# Fitting a helical minibinder to an ArsR/SmtB transcription factor

This site poses a problem of mixed chemistry. Greasy side chains sit among acidic and basic ones, so a binder must cover the hydrophobic surface while accommodating the charges around it. The target is an ArsR/SmtB family transcription factor from Wielerella bovis, and the binder has 75 residues.

Target sequence: MIILLIRQPENYVSGCLNCYICLVNNNQNKLQMLKTNLTDTQNTLEHTAQMLKAMSHPERLAILLELSRNEASLQELSQYTGLSPTQLSAHLTKMRQLGMVDYTRFMRIVQYRITSDIVRSVLKTLPQYPLERK

Starting binder: SADEILAEFKRELKGASRREARRVVRRYERRMMRAFADLEEEDEDEDEEESEARIEAMEKAFMAMKEAYRRFMAQ

Modelled complex:
Amino acid sequence: MIILLIRQPENYVSGCLNCYICLVNNNQNKLQMLKTNLTDTQNTLEHTAQMLKAMSHPERLAILLELSRNEASLQELSQYTGLSPTQLSAHLTKMRQLGMVDYTRFMRIVQYRITSDIVRSVLKTLPQYPLERK
Amino acid sequence: SADEILAEFKRELKGASRREARRVVRRYERRMMRAFADLEEEDEDEDEEESEARIEAMEKAFMAMKEAYRRFMAQ
Repeated sequence: MIILLIRQPENYVSGCLNCYICLVNNNQNKLQMLKTNLTDTQNTLEHTAQMLKAMSHPERLAILLELSRNEASLQELSQYTGLSPTQLSAHLTKMRQLGMVDYTRFMRIVQYRITSDIVRSVLKTLPQYPLERK
Repeated sequence: SADEILAEFKRELKGASRREARRVVRRYERRMMRAFADLEEEDEDEDEEESEARIEAMEKAFMAMKEAYRRFMAQ
């Protein structure tokens, strides 16, 4: 297993990247913290990959682009995307399970919003598509 | 009332930057949620027509708030 090697400014041994590993081996508490951080990094990468995979679906991407502009109900999303409420519900359930979106309820009104900063950041890199109808 | 909350939101939104506007809309959403919760606890003896009219007015005010926010952010 490759440890996520972070170049450290105090690397002192003959251009050898292994100097970071040697420094860590001399401090068992720091090694334990690095192992914990690497496990968290792997879980975060796997979760991010799952979100990106979910975003790659054209229908889910369209839903996310609408939500990036404004929060919306299922009826509004159906009007803007052309997807049926059944198709939308399935996509939103999948994305909710991944932590990408969620809803707020006010009385009988339900509105979806993006809840992942990663998703918002990715959507900002995309061109503005003229299909939005508001 | 929900209409009073909506009017206050619109005034405060005019003075806000785009970054501030997101905070403003979330604060007023919570105010409307509290106003509904208070009325729901007191409405058991109200007749159905009056209760439905009040619910509809509050939902209309909530959606008007969201639309005003949307128009502000689109500019």

All structures here are computed, and every effect on binding is judged from those models rather than measured. Each trial mutates the binder and is compared with the baseline, the best design so far. The binder's second helix (including positions 22–36) and third helix (including 52–70) face the target.

## Trial 1: Lys66Arg, Arg70Lys

Q: Lys66 forms a salt bridge with target Glu71 and a hydrogen bond with target Gln111, while Arg70 rests on target Asn70. What happens when they trade side chains?

A: The predicted effect is negative, and no reliable pose emerges. Charge is conserved, so side-chain shape probably matters.

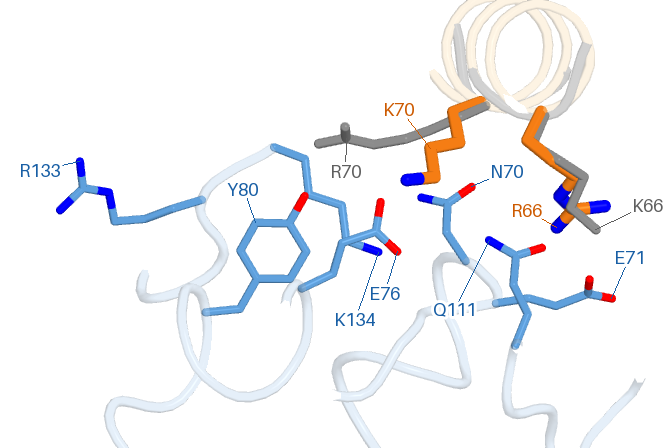
Lys66Arg and Arg70Lys on the earlier pose near target Asn70, Glu71 and Gln111, with old side chains gray, new ones orange and target residues blue. These views use one predicted model apiece and draw its polar contacts as dashes; a bond that most other predictions lack is treated as absent in the text.

## Trial 2: Met32Trp, Glu59Leu

Q: Met32 touches target Phe106. Glu59 lies against target Met107, Arg108 and Ile109, bonding to both the charged group and backbone of Arg108. How do greasier replacements fare?

A: Their predicted effect is negative, with the binder's placement uncertain. Leucine can make neither polar bond, a plausible cost.

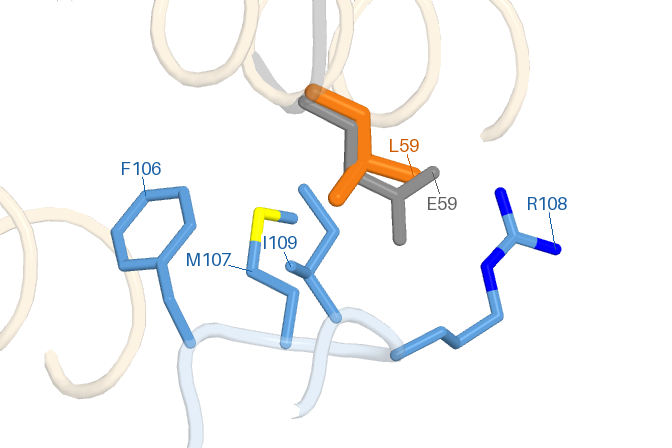
Glu59Leu on the earlier pose beside target Met107, Arg108 and Ile109.

## Trial 3: Phe36Trp, Glu59Phe

Q: Phe36 contacts target Met107, and Glu59 pairs with target Arg108. What do larger, aromatic side chains bring?

A: They bring a negative predicted effect and no dependable pose. Crowding or the missing carboxylate could be responsible.

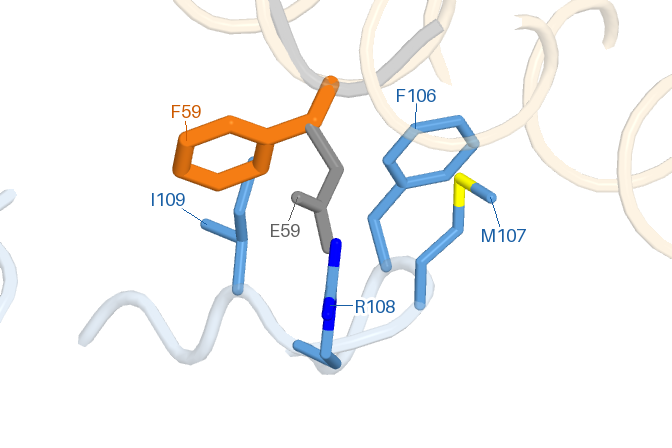
Glu59Phe on the earlier pose near target Met107 and Arg108.

## Trial 4: Arg22Gly, Glu59Asp

Q: Arg22 sits near the like charge of target Arg120, and Glu59 bonds to target Arg108. What follows from trimming both?

A: The predicted effect is negative, and docking is unresolved. Aspartate may be too short for glutamate's bonds, or glycine may loosen the second helix.

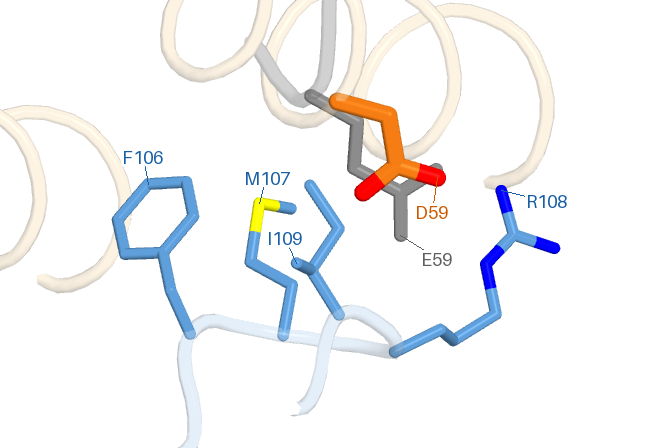
Glu59Asp on the earlier pose beside target Arg108 and Ile109.

## Trial 5: Phe36Ala, Glu59Gln, Phe62Met

Q: Phe36 covers target Met107, Glu59 pairs with target Arg108, and Phe62 meets target Phe106 and Ile109. How does this combination fare?

A: Its predicted effect is negative, without a trustworthy pose. Aromatic packing and a charge disappear together, so the cause is unclear.

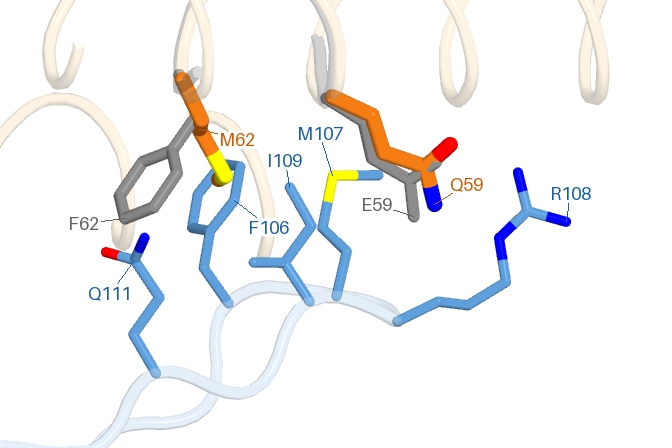
Glu59Gln and Phe62Met on the earlier pose near target Phe106, Arg108 and Ile109.

## Trial 6: Glu29Gly, Ile55Leu

Q: Glu29 lies near another acid, target Glu71, and Ile55 touches target Met107. What do glycine and leucine do here?

A: The prediction is a negative effect, with no settled pose. Glycine removes the likely repulsion but offers no contact in return.

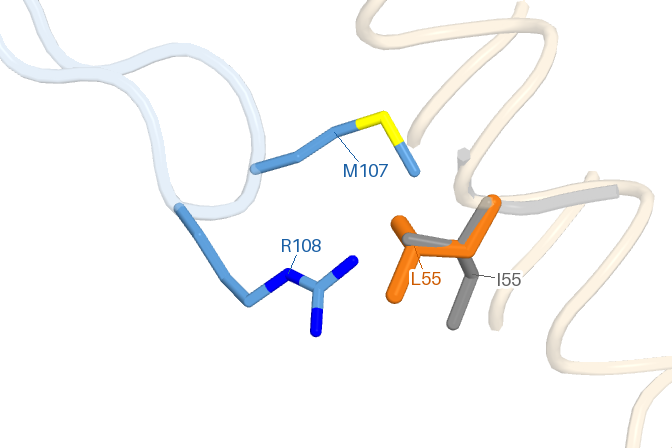
Ile55Leu on the earlier pose beside target Met107 and Arg108.

## Trial 7: Glu29Leu, Glu59Ile

Q: Glu29 faces target Glu71, and Glu59 faces target Arg108. What if both acids become hydrophobic?

A: The predicted effect is negative, and the model cannot place the binder reliably. Losing the bonds to Arg108 may outweigh any relief near Glu71.

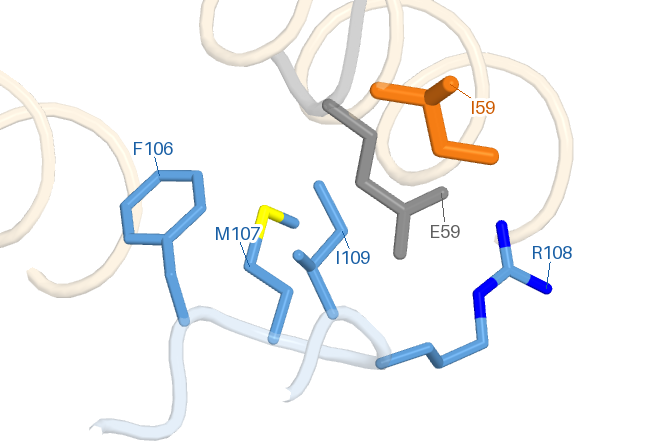
Glu59Ile on the earlier pose near target Arg108 and Ile109.

## Trial 8: Glu52Gly, Lys66Thr

Q: Glu52 pairs with target Arg108, while Lys66 reaches target Glu71 and Gln111. How do small, neutral residues compare?

A: A negative effect is predicted, and the pose is uncertain. Neither can form a salt bridge, and both suit helices less well. The starting design remains the baseline.

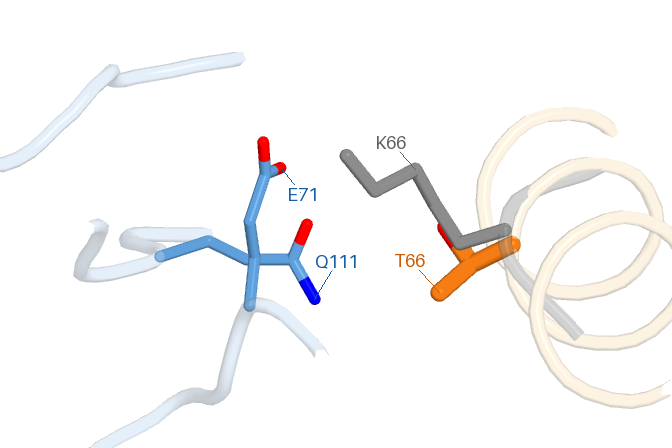
Lys66Thr on the earlier pose beside target Glu71 and Gln111.

## Trial 9: Arg26His, Glu29Leu, Phe62Asp

Q: Arg26 pairs with target Glu71 near target Arg113, Glu29 also neighbors Glu71, and Phe62 contacts target Phe106 and Ile109. What is the combined effect?

A: It is predicted to be negative, with no convincing pose. Putting an acid against hydrophobic residues is one likely cost.

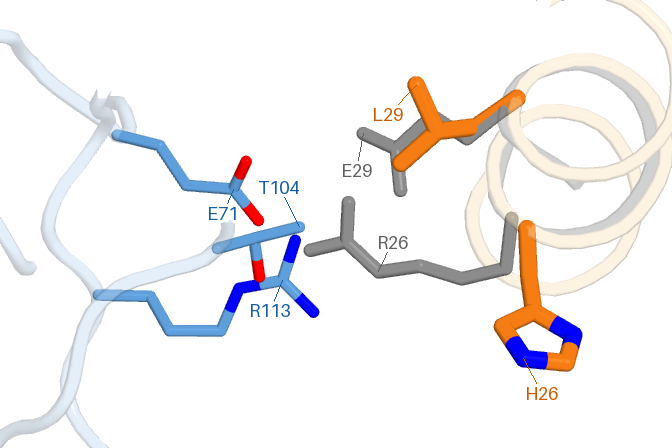
Arg26His and Glu29Leu on the earlier pose near target Glu71 and Arg113.

## Trial 10: Glu29Lys, Ile55Leu

Q: Glu29 sits near target Glu71, and Ile55 rests on target Met107. How do lysine and leucine fare?

A: The predicted effect is strongly positive, and this becomes the baseline. Lys29 forms a salt bridge with Glu71 and lies along target Phe106, while Leu55 meets target Arg108.

The binder shifts: its Met33 and Phe62 gain contact with Met107, and its Phe36 with Arg108. Its Arg22 and Arg26 leave their like-charged neighbors, and Arg26 releases Glu71. Trial 6 also had Leu55, so lysine makes the difference between the two, probably by turning repulsion into attraction.

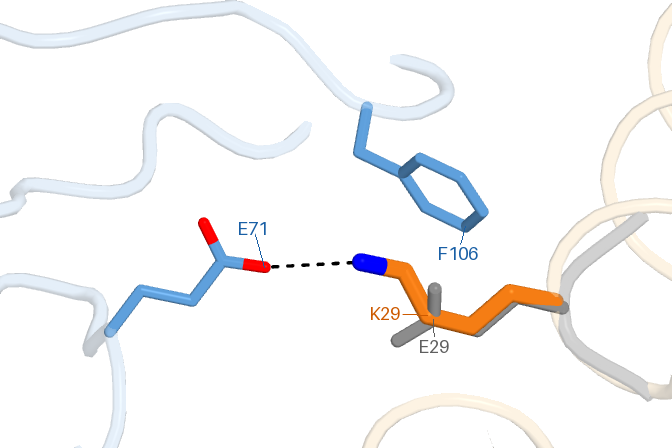
Glu29Lys beside target Glu71 and Phe106, with the old binder overlaid on the new pose.

## Trial 11: Met63Tyr, Tyr69Trp

Q: In this baseline, Met63 touches target Glu76 and Ile109, and Tyr69 touches target Asn70. What does extra bulk do?

A: Its predicted effect is strongly negative. Trp69 keeps Asn70, but Tyr63 trades Ile109 for target Ser73. The binder's Lys29 loses target Phe106, and its Phe36 moves from target Arg108 toward Phe106 and Ile109. The rigid ring at 63 may disturb the fit.

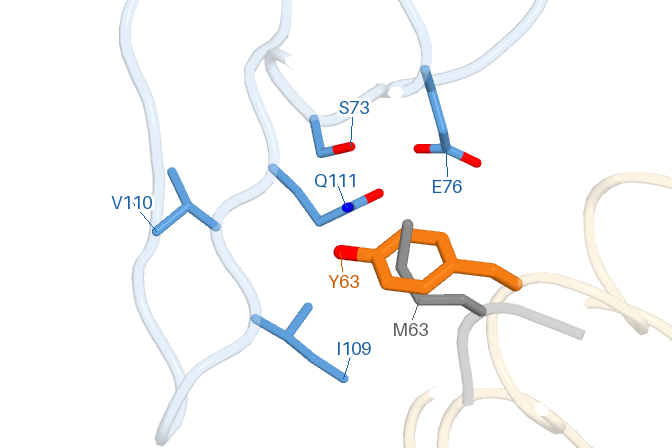
Met63Tyr among target Ser73, Glu76 and Ile109.

## Trial 12: Glu52Asp, Met63Tyr

Q: Glu52 pairs with target Arg108, and Met63 lies on target Glu76 and Ile109. What happens with a shorter acid and a tyrosine?

A: The predicted effect is negative. Asp52 loses the salt bridge, and the rearrangement from trial 11 recurs, suggesting that the shared Tyr63 drives it.

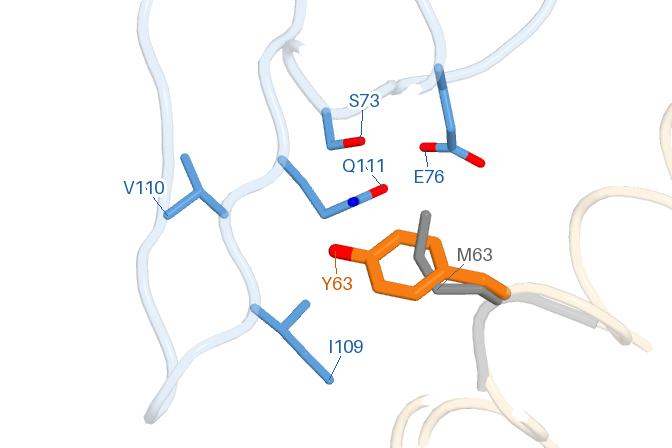
Met63Tyr near target Ser73, Glu76 and Ile109.

## Trial 13: Lys29Phe, Phe62Leu

Q: Lys29 meets target Glu71 and Phe106, while Phe62 contacts target Phe106, Met107, Ile109 and Gln111. What if the ring moves from 62 to 29?

A: A large negative effect is predicted, with no reliable pose. Phenylalanine cannot form the salt bridge, and leucine probably covers less surface.

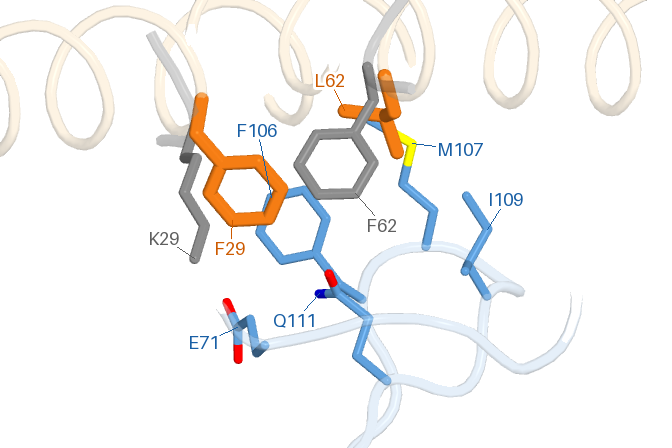
Lys29Phe and Phe62Leu on the earlier pose near target Glu71, Phe106 and Ile109.

## Trial 14: Val24Leu, Glu67Ala

Q: Val24 has no lasting target contact, and Glu67 hydrogen-bonds to target Tyr80. How do these mutations fare?

A: The predicted effect is negative. Neither new residue holds the target, and the binder's Lys29 loses its salt bridge with target Glu71. New packing on target Phe106 and Met107 apparently fails to compensate for the lost polar bonds.

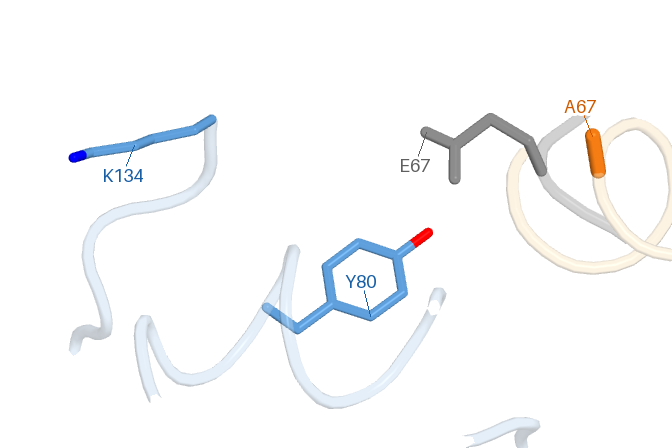
Glu67Ala beside target Tyr80 and Lys134.

## Trial 15: Tyr28His, Met63Tyr, Tyr69Trp

Q: Tyr28 makes no steady target contact, Met63 touches target Glu76 and Ile109, and Tyr69 touches target Asn70. What results from changing all three?

A: The predicted effect is strongly negative, and the pose is unresolved. Adding His28 does not rescue the pair from trial 11.

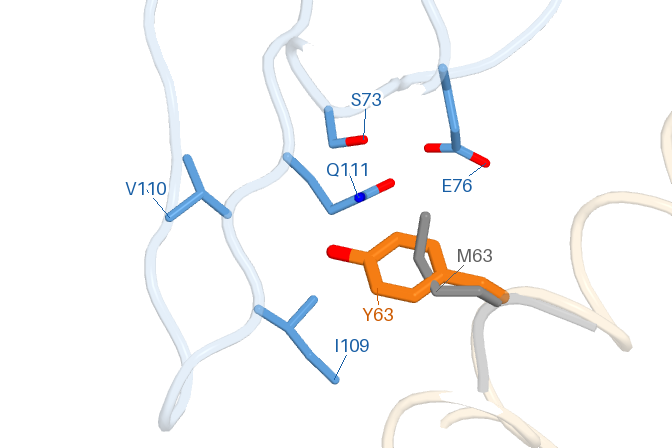
Met63Tyr beside target Ser73, Glu76 and Ile109.

## Trial 16: Phe36His, Phe62Leu

Q: Phe36 covers target Met107 and Arg108, and Phe62 spans target Phe106, Met107, Ile109 and Gln111. How do smaller residues compare?

A: Their predicted effect is negative. His36 keeps only Met107, Leu62 keeps only Phe106, and the binder's Glu67 loses target Tyr80. Thinner packing is the likely cause.

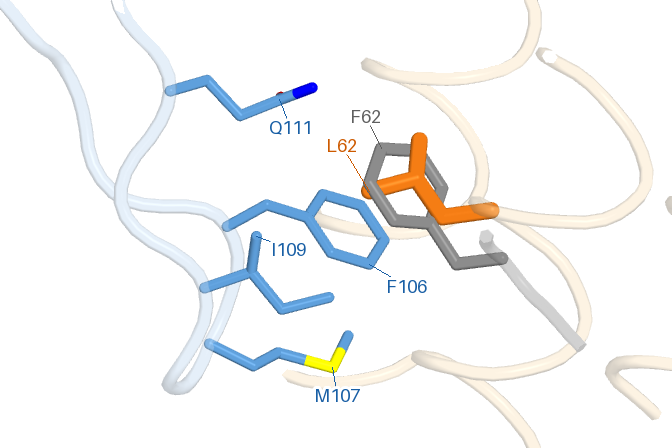
Phe62Leu among target Phe106, Met107, Ile109 and Gln111.

## Trial 17: Met32Phe, Met33Glu, Arg71Tyr

Q: Met32 grazes target Met107, Met33 lies on target Phe106 and Met107, and Arg71 brushes target Lys134. What does this set do?

A: It has a strongly negative predicted effect and yields no dependable pose. Glu33 may put charge against a greasy patch, though its role is not isolated.

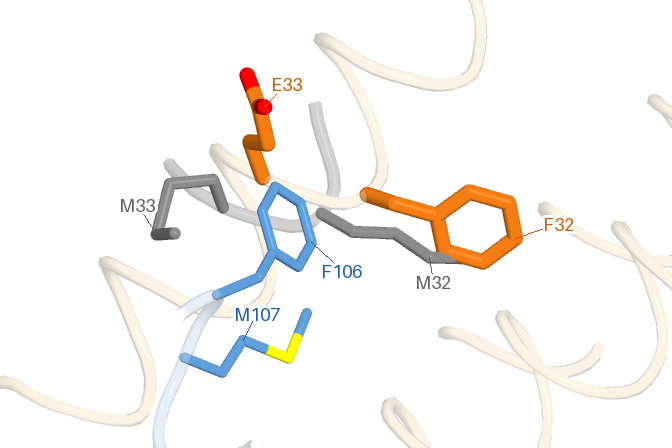
Met32Phe and Met33Glu on the earlier pose near target Phe106 and Met107.

## Trial 18: Asp3Gln, Phe62Tyr

Q: Asp3, in the first helix, has no steady target contact. Phe62 contacts target Phe106, Met107, Ile109 and Gln111. What do an amide and a hydroxyl bring?

A: The predicted effect is positive, and both mutations join the baseline. Tyr62 keeps the ring's packing and hydrogen-bonds to target Glu71 and Gln111, while the binder's Arg70 gains target Leu131. Gln3 stays off the interface, so the hydroxyl is the likelier cause, although it is not tested alone.

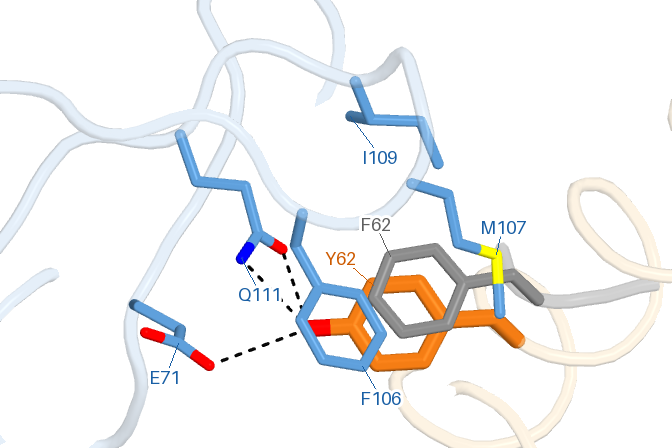
Phe62Tyr among target Glu71, Phe106, Met107, Ile109 and Gln111.

## Trial 19: Met33Gly, Glu56Ser, Met58Ile

Q: Met33 rests on target Phe106, Glu56 grazes target Arg108, and Met58 contacts target Met107. What follows from shortening them?

A: A positive effect is predicted, and all three are kept. The new residues only brush the target, and the binder's Leu55 loses its contact with Arg108. These contacts do not explain the gain.

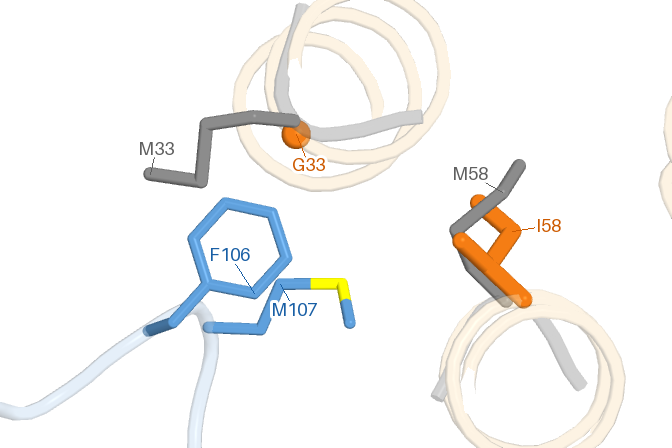
Met33Gly and Met58Ile near target Phe106 and Met107.

## The resulting design

The best design carries Asp3Gln, Glu29Lys, Met33Gly, Ile55Leu, Glu56Ser, Met58Ile and Phe62Tyr. Its predicted effect relative to the start is strongly positive, and its interface is modelled with confidence.

Final binder: SAQEILAEFKRELKGASRREARRVVRRYKRRMGRAFADLEEEDEDEDEEESEARLSAIEKAYMAMKEAYRRFMAQ

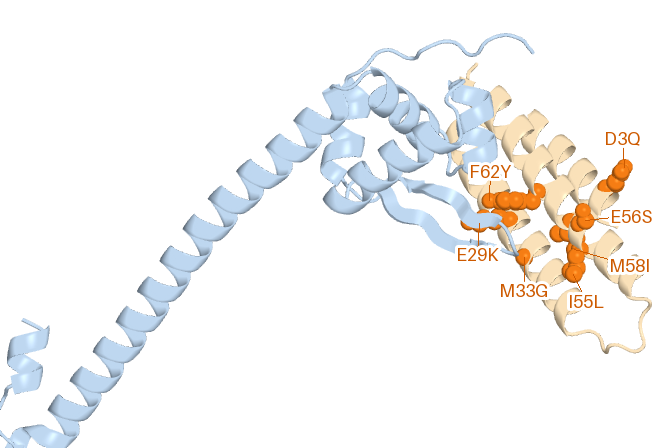
The whole final complex, with the target pale blue, the binder pale orange and side chains that differ from the start as orange spheres.

## What this target wants

The predictions favor a binder that covers target Phe106, Met107 and Ile109 while pairing with nearby charges. On the binder, that means tyrosine at 62 for packing and hydrogen bonds, phenylalanine at 36, and flexible methionine at 63. Lysine at 29 complements target Glu71, while glutamates at 52 and 59 hold target Arg108.

Further along, the binder's Lys66 bonds to target Glu76, Gln111 and the Glu71 backbone. Its Glu67 bonds to target Tyr80, and its Arg70 pairs with target Glu66 despite nearby Arg69. Its Tyr69 and Ala74 rest on target Asn70 and Leu131, respectively.

The predictions disfavor an acidic or uncharged residue at binder position 29, replacing Glu59 or Lys66, losing the ring at 62, tyrosine at 63, and larger aromatics at 32. Position 33 tolerates glycine, whereas the design with glutamate there fares poorly. Because every trial combines mutations, most of these preferences remain inferences.